Design review: a nanobody against an HMA domain-containing protein from Aeropyrum

The target is an HMA domain-containing protein from Aeropyrum, and the sequence here may be only one domain of it. The binder is a nanobody of 115 residues, numbered sequentially along the chain shown. The structures and binding effects described here come from computation, not from measurement, and whether any of these designs binds in reality is unknown.

Target sequence: MDNTVCGEACGAVVSMLESMGFTVSVSRESYATLTGGVARRDVVRGIRTSPQPAKVSVYLRGDGSIGKVHIFVRGSLGSPRLEALEEAGASVDEVDGDTIITVKRLRLEDLGGILAIVF
Starting binder sequence: EVQLVESGGGLVQTGDSLRLSCAASGSTSGISASAWFRQAPGKQRELVARVSINGRIKYADFAKVRFTISRDTAKQTVYLQMSSLRPEDTAVYYCAVIGGPDRYWGQGTQVTVSS

The site on the target is built from two helical stretches and the loops and strands beside them. One stretch runs from Pro80 to Ala88 and includes the acidic residues Glu83, Glu86 and Glu87. It leads into a loop at Gly89 and Ala90, then a strand at Ser91. The other stretch includes Asp110, Gly113, Ile114 and Ile117. Val103 to Leu106 form a strand and loop nearby.

In the starting model, three binder residues meet the target's Glu87: Arg50 in CDR2 and Ile98 in CDR3 lie against it, and Arg103 in CDR3 forms a salt bridge with it. Ser32 in CDR1 rests on target Ala88. In CDR2, the side chains of Ser52, Asn54 and Arg56 hydrogen-bond to the target's backbone around Gly89. Each round below makes one or two replacements in the best design so far, the incumbent.

The opening round pairs S32R with A33G, both in CDR1. The takeaway is that predicted binding deteriorates badly, and the incumbent stays. Ser32 had rested on target Ala88, while Ala33 only grazed Glu87. With both replaced, the model finds no placement it can trust, so new contacts cannot be read. A long, charged arginine may be a poor fit beside the small Ala88, but the pairing leaves the blame unassigned.

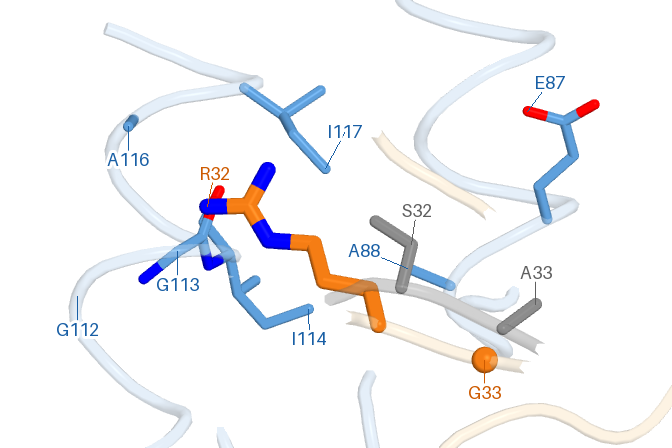
S32R and A33G (orange) laid over the original side chains (gray) in the earlier pose, with target residues including Glu87, Ala88 and Ile114 in blue. Throughout, dashed lines are the polar contacts of just the one model drawn; only those that persist from model to model count as bonds in the text.

Consider S52N in CDR2 together with R103N in CDR3. Relative to the incumbent, the computed affinity is lowered by a large margin, and neither replacement is kept. Ser52 had hydrogen-bonded to the backbone of target Glu87 and Gly89 and touched Ala88; Arg103 had held its salt bridge with Glu87. The double variant has no dependable pose. Asparagine is neutral and cannot restore that salt bridge, which may be part of the cost.

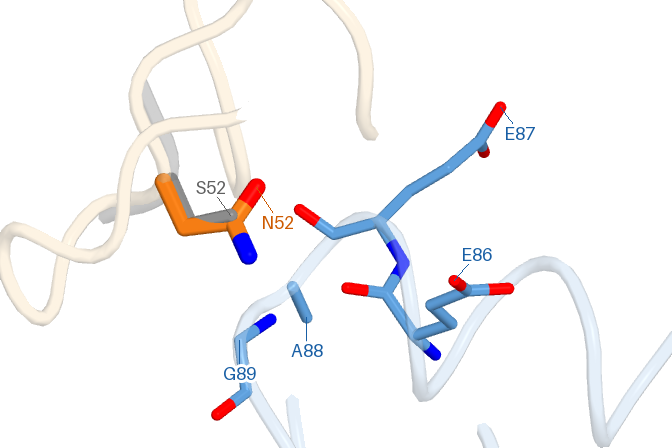
S52N laid onto the earlier design's pose, near target residues Glu86, Glu87, Ala88 and Gly89.

The next pair is R50Y in CDR2 and I98H in CDR3. With these made, recognition of the target is predicted to deteriorate sharply, and the incumbent is unchanged. Both original residues lay against target Glu87, and the model cannot place the new ones reliably. Arg50 probably suits an acidic neighbor through its positive charge, which tyrosine lacks. The separate effect of His98 remains unknown.

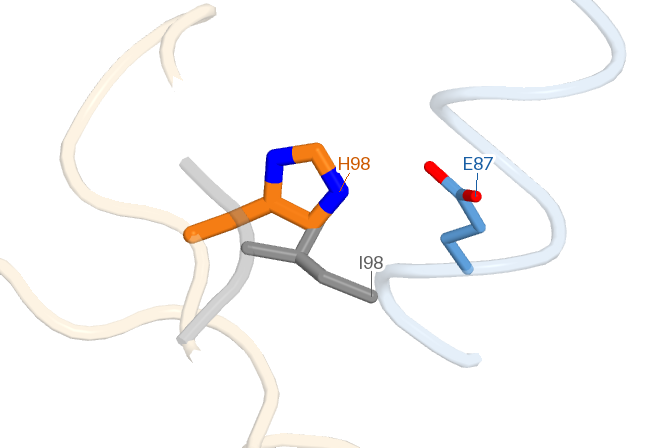
I98H laid onto the earlier design's pose, beside target residue Glu87.

S32Q comes with G55L, the latter in CDR2. The thing to know about this pair is that it greatly weakens the modelled interaction, so the incumbent stands. Ser32 had its contact with target Ala88, whereas Gly55 had no lasting contact with the target at all. No trustworthy pose emerges for the variant, and the modest contacts of the old residues do not explain so large a loss.

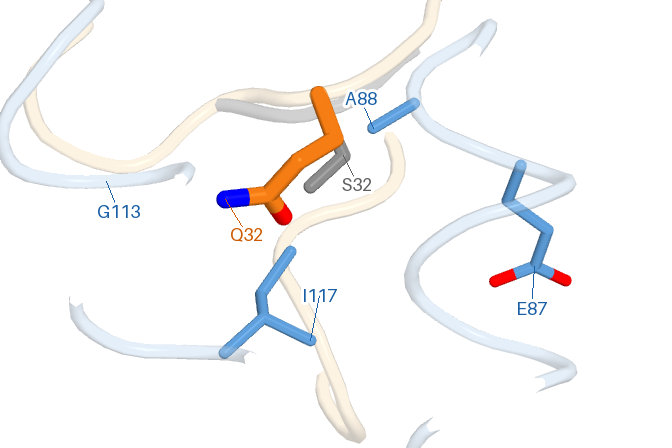
S32Q in CDR1, shown with target residues Glu87, Ala88, Gly113 and Ile117.

Now S32A is combined with N54I in CDR2. The binder carrying both is predicted to be a much weaker hit than the incumbent, and both are dropped. Ser32 had touched target Ala88. Asn54 had done more, hydrogen-bonding to the backbone of target Gly89 and Lys104 and lying against Gly89. The variant's position on the target is uncertain. Isoleucine's side chain cannot make hydrogen bonds, a likely handicap here, though this round does not separate the two replacements.

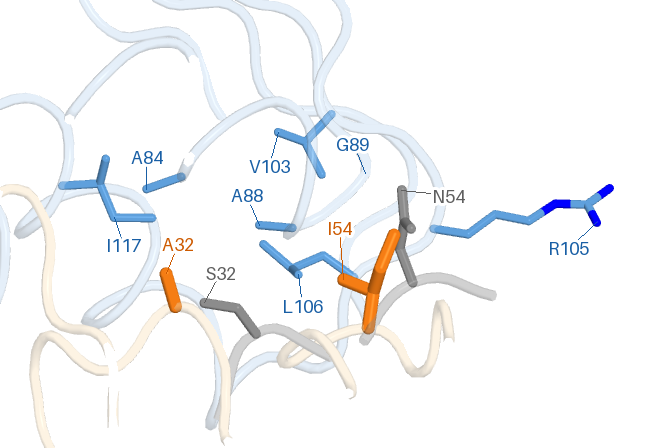
S32A and N54I, shown with target residues including Ala88, Gly89, Val103 and Arg105.

Another CDR1 pair follows: S32K and A33L. The takeaway is a large predicted loss of binding, leaving the incumbent in place. The small Ser32 and Ala33 had sat near target Ala88 and Glu87, the second with only a glancing touch. Both new side chains are much bulkier, and crowding may be why the model again fails to settle on a pose. Which of them matters more cannot be told.

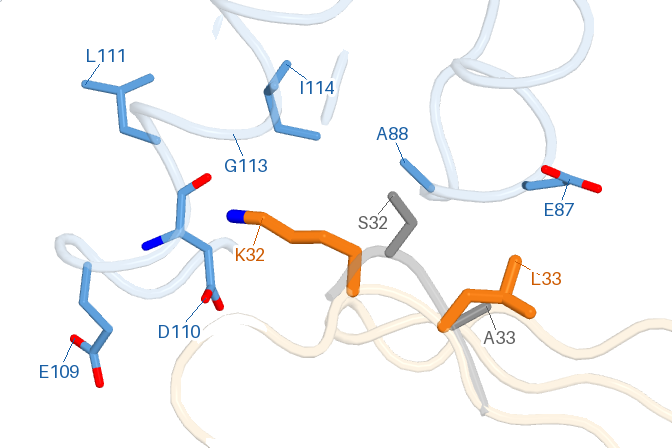
S32K and A33L laid onto the earlier design's pose, near target residues including Glu87, Ala88, Asp110 and Ile114.

Consider I98R, a single replacement in CDR3. Relative to the incumbent, the predicted affinity is raised, a plain gain, and I98R is carried forward. Ile98 had merely lain against target Glu87. Arg98 forms salt bridges with both Glu83 and Glu87 and also rests on Ala84. The likely reason is charge: a positive side chain suits this acidic helix better than a greasy one. The pose shifts as well. Ala33 now meets Glu87 and Thr73 reaches target Arg107, while Ser32 loses Ala88 and Arg56 loses its contacts with Gly89 and Ser91.

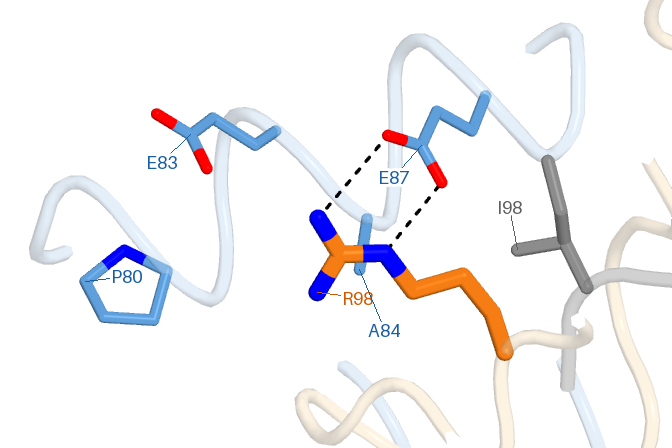
I98R in CDR3, shown with target residues Pro80, Glu83, Ala84 and Glu87.

From this new incumbent, S52A is paired with R98V. With both made, recognition of the target is expected to deteriorate severely, so Ser52 and Arg98 stay. Ser52 had been hydrogen-bonding to the backbone of target Glu87 and Gly89, and Arg98 had been bridging Glu83 and Glu87. Alanine and valine can do neither job with their side chains, which plausibly explains the loss, although the shares are unknown. The model offers no reliable pose.

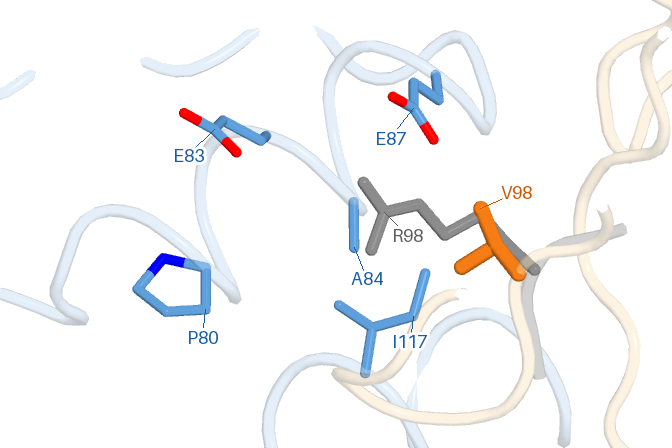
R98V in CDR3, shown with target residues Pro80, Glu83, Ala84, Glu87 and Ile117.

N54H is tried alone. The thing to know about it is that it strongly weakens the modelled interaction, and Asn54 is retained. In the incumbent, Asn54 hydrogen-bonds to the backbone of target Lys104. With His54 the model loses confidence in the whole placement. Histidine is polar too, so polarity alone is evidently not enough; its larger ring may fit poorly.

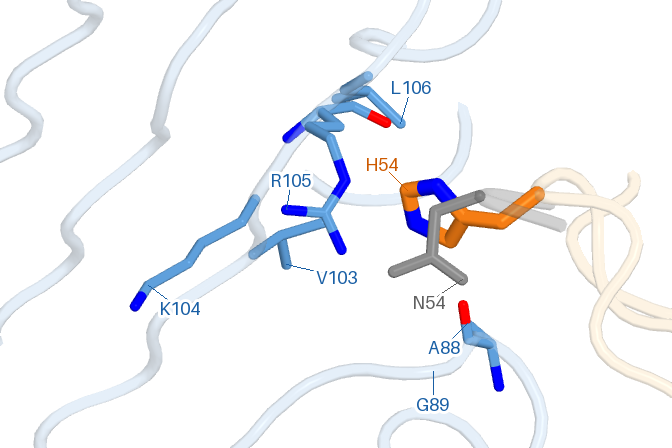
N54H in CDR2, shown with target residues including Gly89, Val103, Lys104 and Arg105.

The following round joins G30N in CDR1 to R50S in CDR2. The binder with both is predicted to be a weaker hit than the incumbent, a plain loss, and neither is kept. Gly30 had only brushed target Gly113, and Asn30 now rests on Ala116. Arg50, however, had lain against Glu87, and Ser50 makes no lasting contact. Ser52 also loses its hydrogen bonds to the backbone of Glu87 and Gly89. The shorter, neutral Ser50 may be giving up a favorable acidic neighbor, but the round does not isolate it.

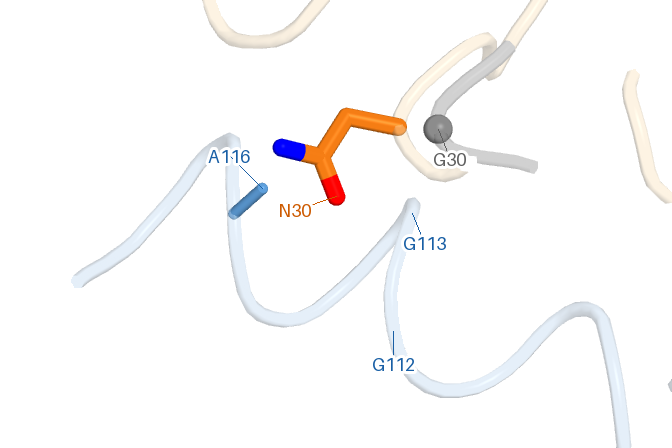
G30N in CDR1, shown with target residues Gly112, Gly113 and Ala116.

N54S is then combined with G100F in CDR3. The takeaway is that computed binding deteriorates by a wide margin, and the incumbent remains. Phe100 does gain contact, lying against target Pro80, Arg81 and Ile117 where Gly100 had only skimmed the surface. Ser54, though, loses the hydrogen bond to Lys104. The pose shifts: Ser32 hydrogen-bonds to target Asp110 and Ile53 gains contacts with Ala88 and Leu106, while Ser52 loses Ala88 and its bond to Glu87. The added aromatic surface evidently does not make up for the losses.

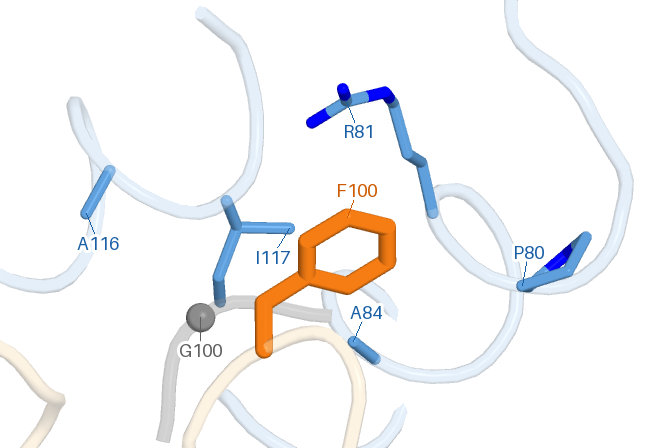
G100F in CDR3, shown with target residues Pro80, Arg81, Ala84, Ala116 and Ile117.

Consider S29F, in CDR1. Relative to the incumbent, the predicted affinity is neither raised nor lowered to any clear degree, and Ser29 stays. Serine had just grazed target Glu109 and Gly113; phenylalanine just grazes Gly112. A large aromatic ring probably brings little when it finds no real surface to rest on.

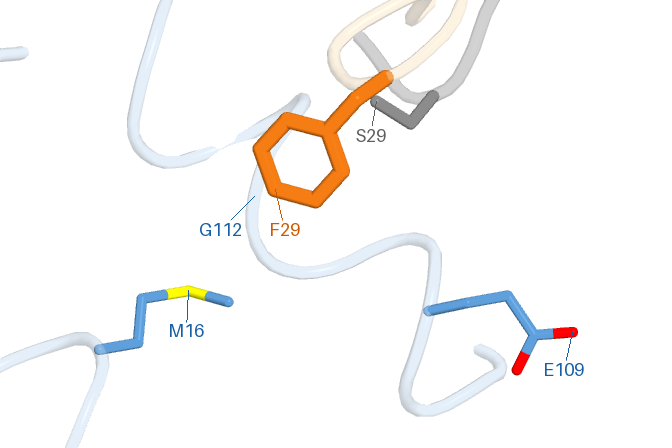
S29F in CDR1, shown with target residues Met16, Glu109 and Gly112.

G30F and P101V come together, in CDR1 and CDR3. With both made, recognition of the target is predicted to improve by a large margin, and both are carried forward. Gly30 had hardly met the target, whereas Phe30 lies against Asp110, Gly113 and Ile114. Pro101 had rested on Pro80 and Arg81; Val101 keeps Pro80 and exchanges Arg81 for Ile117. Arg56 regains its contact with Gly89, and Thr73 loses Arg107. Phe30's new hydrophobic contact is a plausible source of the gain, but this round cannot divide the credit.

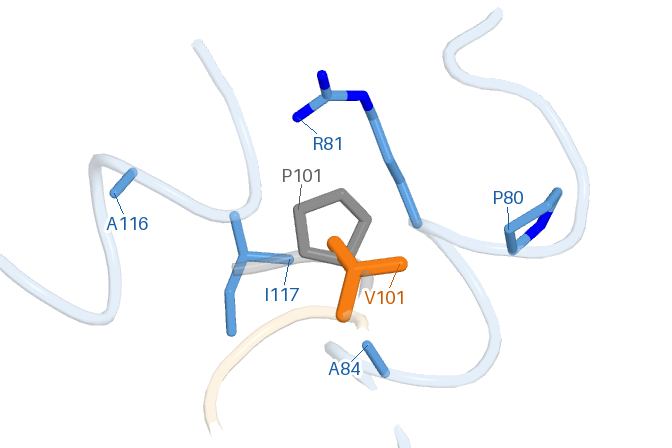
P101V in CDR3, shown with target residues Pro80, Arg81, Ala84, Ala116 and Ile117.

With those in place, R50N is paired with R103Y. The thing to know is that the pair greatly weakens the predicted interaction, and both arginines stay. Asn50 only skims target Glu87, where Arg50 had lain against it. Tyr103 still hydrogen-bonds to Glu87 and rests on it, but the salt bridge is gone, and the lost charge may matter. Phe30 also loses Asp110, Gly113 and Ile114, despite small gains by Ser32 on Ile117 and Val101 on Arg81.

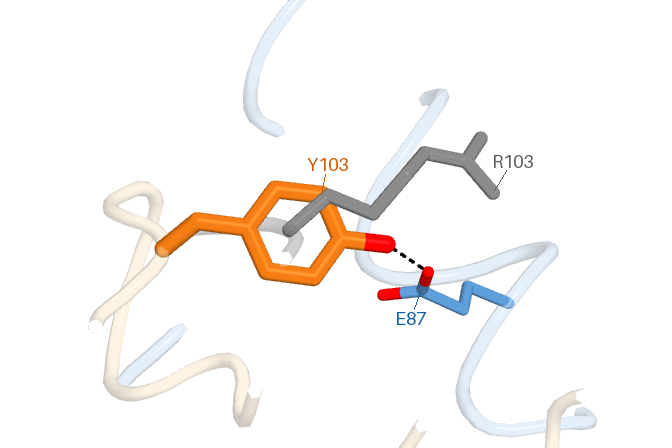
R103Y in CDR3, shown with target residue Glu87.

F30Q tests position 30 alone. The binder with it is predicted to be a much weaker hit than the incumbent, and Phe30 is kept. Its contacts with target Asp110, Gly113 and Ile114 shrink to a light touch on Gly113 and Ala116, and Val101's added contact with Arg81 does not compensate. Glutamine is polar and lacks the aromatic ring, so it is likely a poor substitute on this patch.

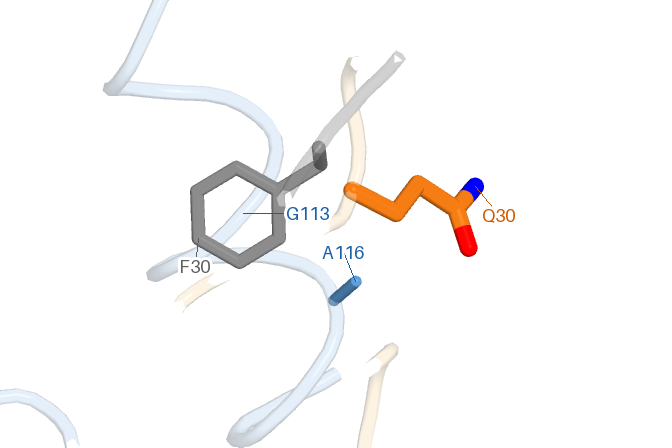
F30Q in CDR1, with the old binder laid onto the new pose, near target residues Gly113 and Ala116.

R50N now appears by itself. The takeaway is a plain predicted loss of binding, and Arg50 remains. Asn50 still rests on target Glu87 and even gains a hydrogen bond to its backbone, so local contact is not what is missing. Elsewhere, Phe30 loses Asp110 and Ile114, and Ser52 loses its bond to Glu87. Loss of the positive charge beside Glu87 may contribute. The fall is smaller than when R103Y came along, which suggests that Tyr103 added harm there.

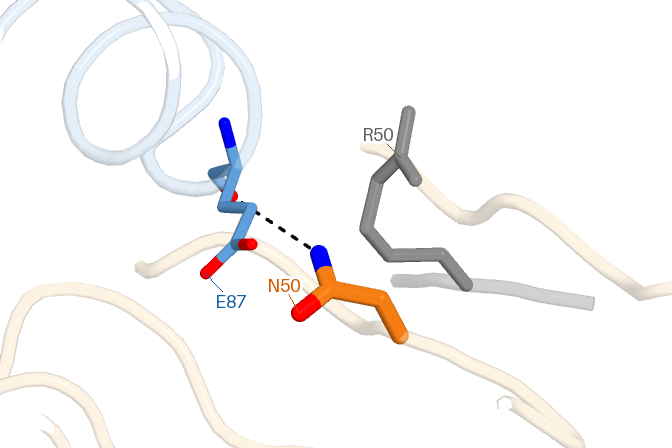
R50N in CDR2, shown with target residue Glu87.

Consider S32A, this time alone. Relative to the incumbent, the predicted affinity is neither raised nor lowered appreciably, and Ser32 is kept. Ala32 rests on target Ala88 just as serine did, though Arg98 loses its packing against Glu87. The serine hydroxyl is probably dispensable here. That casts more suspicion on N54I in the earlier pair, with the caution that the surrounding design has since changed.

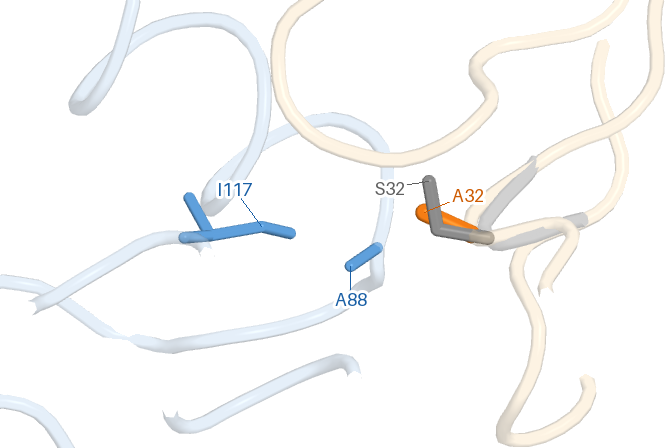
S32A in CDR1, shown with target residues Ala88 and Ile117.

S52D is a single replacement in CDR2. With it made, recognition of the target is predicted to deteriorate, a plain loss, and Ser52 stays. Asp52 touches target Ala88 and Gly89 but loses the hydrogen bonds to the backbone of Glu87 and Gly89. A negative side chain is probably unwelcome so close to Glu86 and Glu87. Ile53 gains a backbone-to-backbone hydrogen bond with Ala88, and Asn54 trades its bond at Gly89 for one at Arg105, but these do not rescue the design.

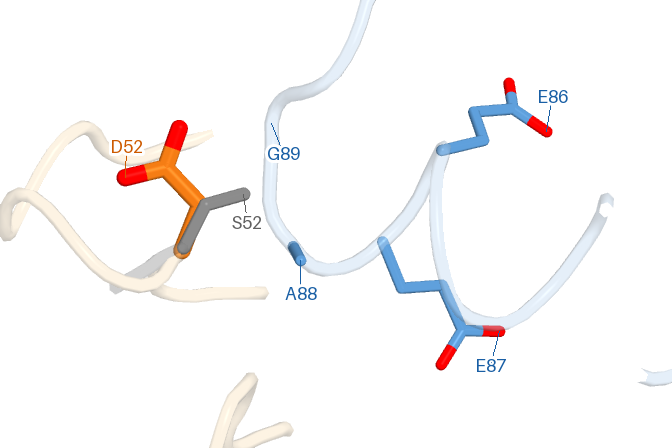
S52D in CDR2, shown with target residues Glu86, Glu87, Ala88 and Gly89.

The overall best design is therefore the starting nanobody with I98R, G30F and P101V. It is predicted to bind far better than the start, and the model is confident of its placement.

Final binder sequence: EVQLVESGGGLVQTGDSLRLSCAASGSTSFISASAWFRQAPGKQRELVARVSINGRIKYADFAKVRFTISRDTAKQTVYLQMSSLRPEDTAVYYCAVRGGVDRYWGQGTQVTVSS

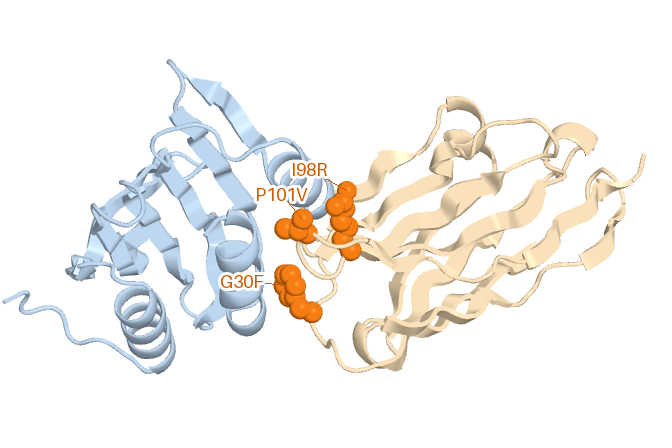
The whole final complex, with the target in pale blue, the binder in pale orange, and the side chains that differ from the start as orange spheres.

What this target wants, as far as the predictions show, is positive charge over its acidic helix. Position 98 favors arginine, which bridges Glu83 and Glu87. Position 50 also favors arginine, since asparagine alone costs binding. Arginine looks best at 103 too, though its replacements were only tried in pairs.

Against Asp110, Gly113 and Ile114, the predictions favor a large aromatic side chain at position 30; phenylalanine serves, and glutamine loses heavily. Valine at 101 came in alongside Phe30, so its own worth is open.

Around Glu87, Gly89 and Lys104, small polar side chains that hydrogen-bond to the target's backbone are favored. Serine suits position 52, where aspartate is worse, and asparagine suits 54, where histidine alone is very costly. Position 32 tolerates serine or alanine; arginine, lysine and glutamine appeared only in failing pairs, so bulk there is a risk rather than a proven fault.

The things to avoid are negative charge at 52, loss of the arginines facing Glu87, and the assumption that more aromatic surface always helps: Phe29 found little to touch, and Phe100 made contacts in a pair that still fell far behind.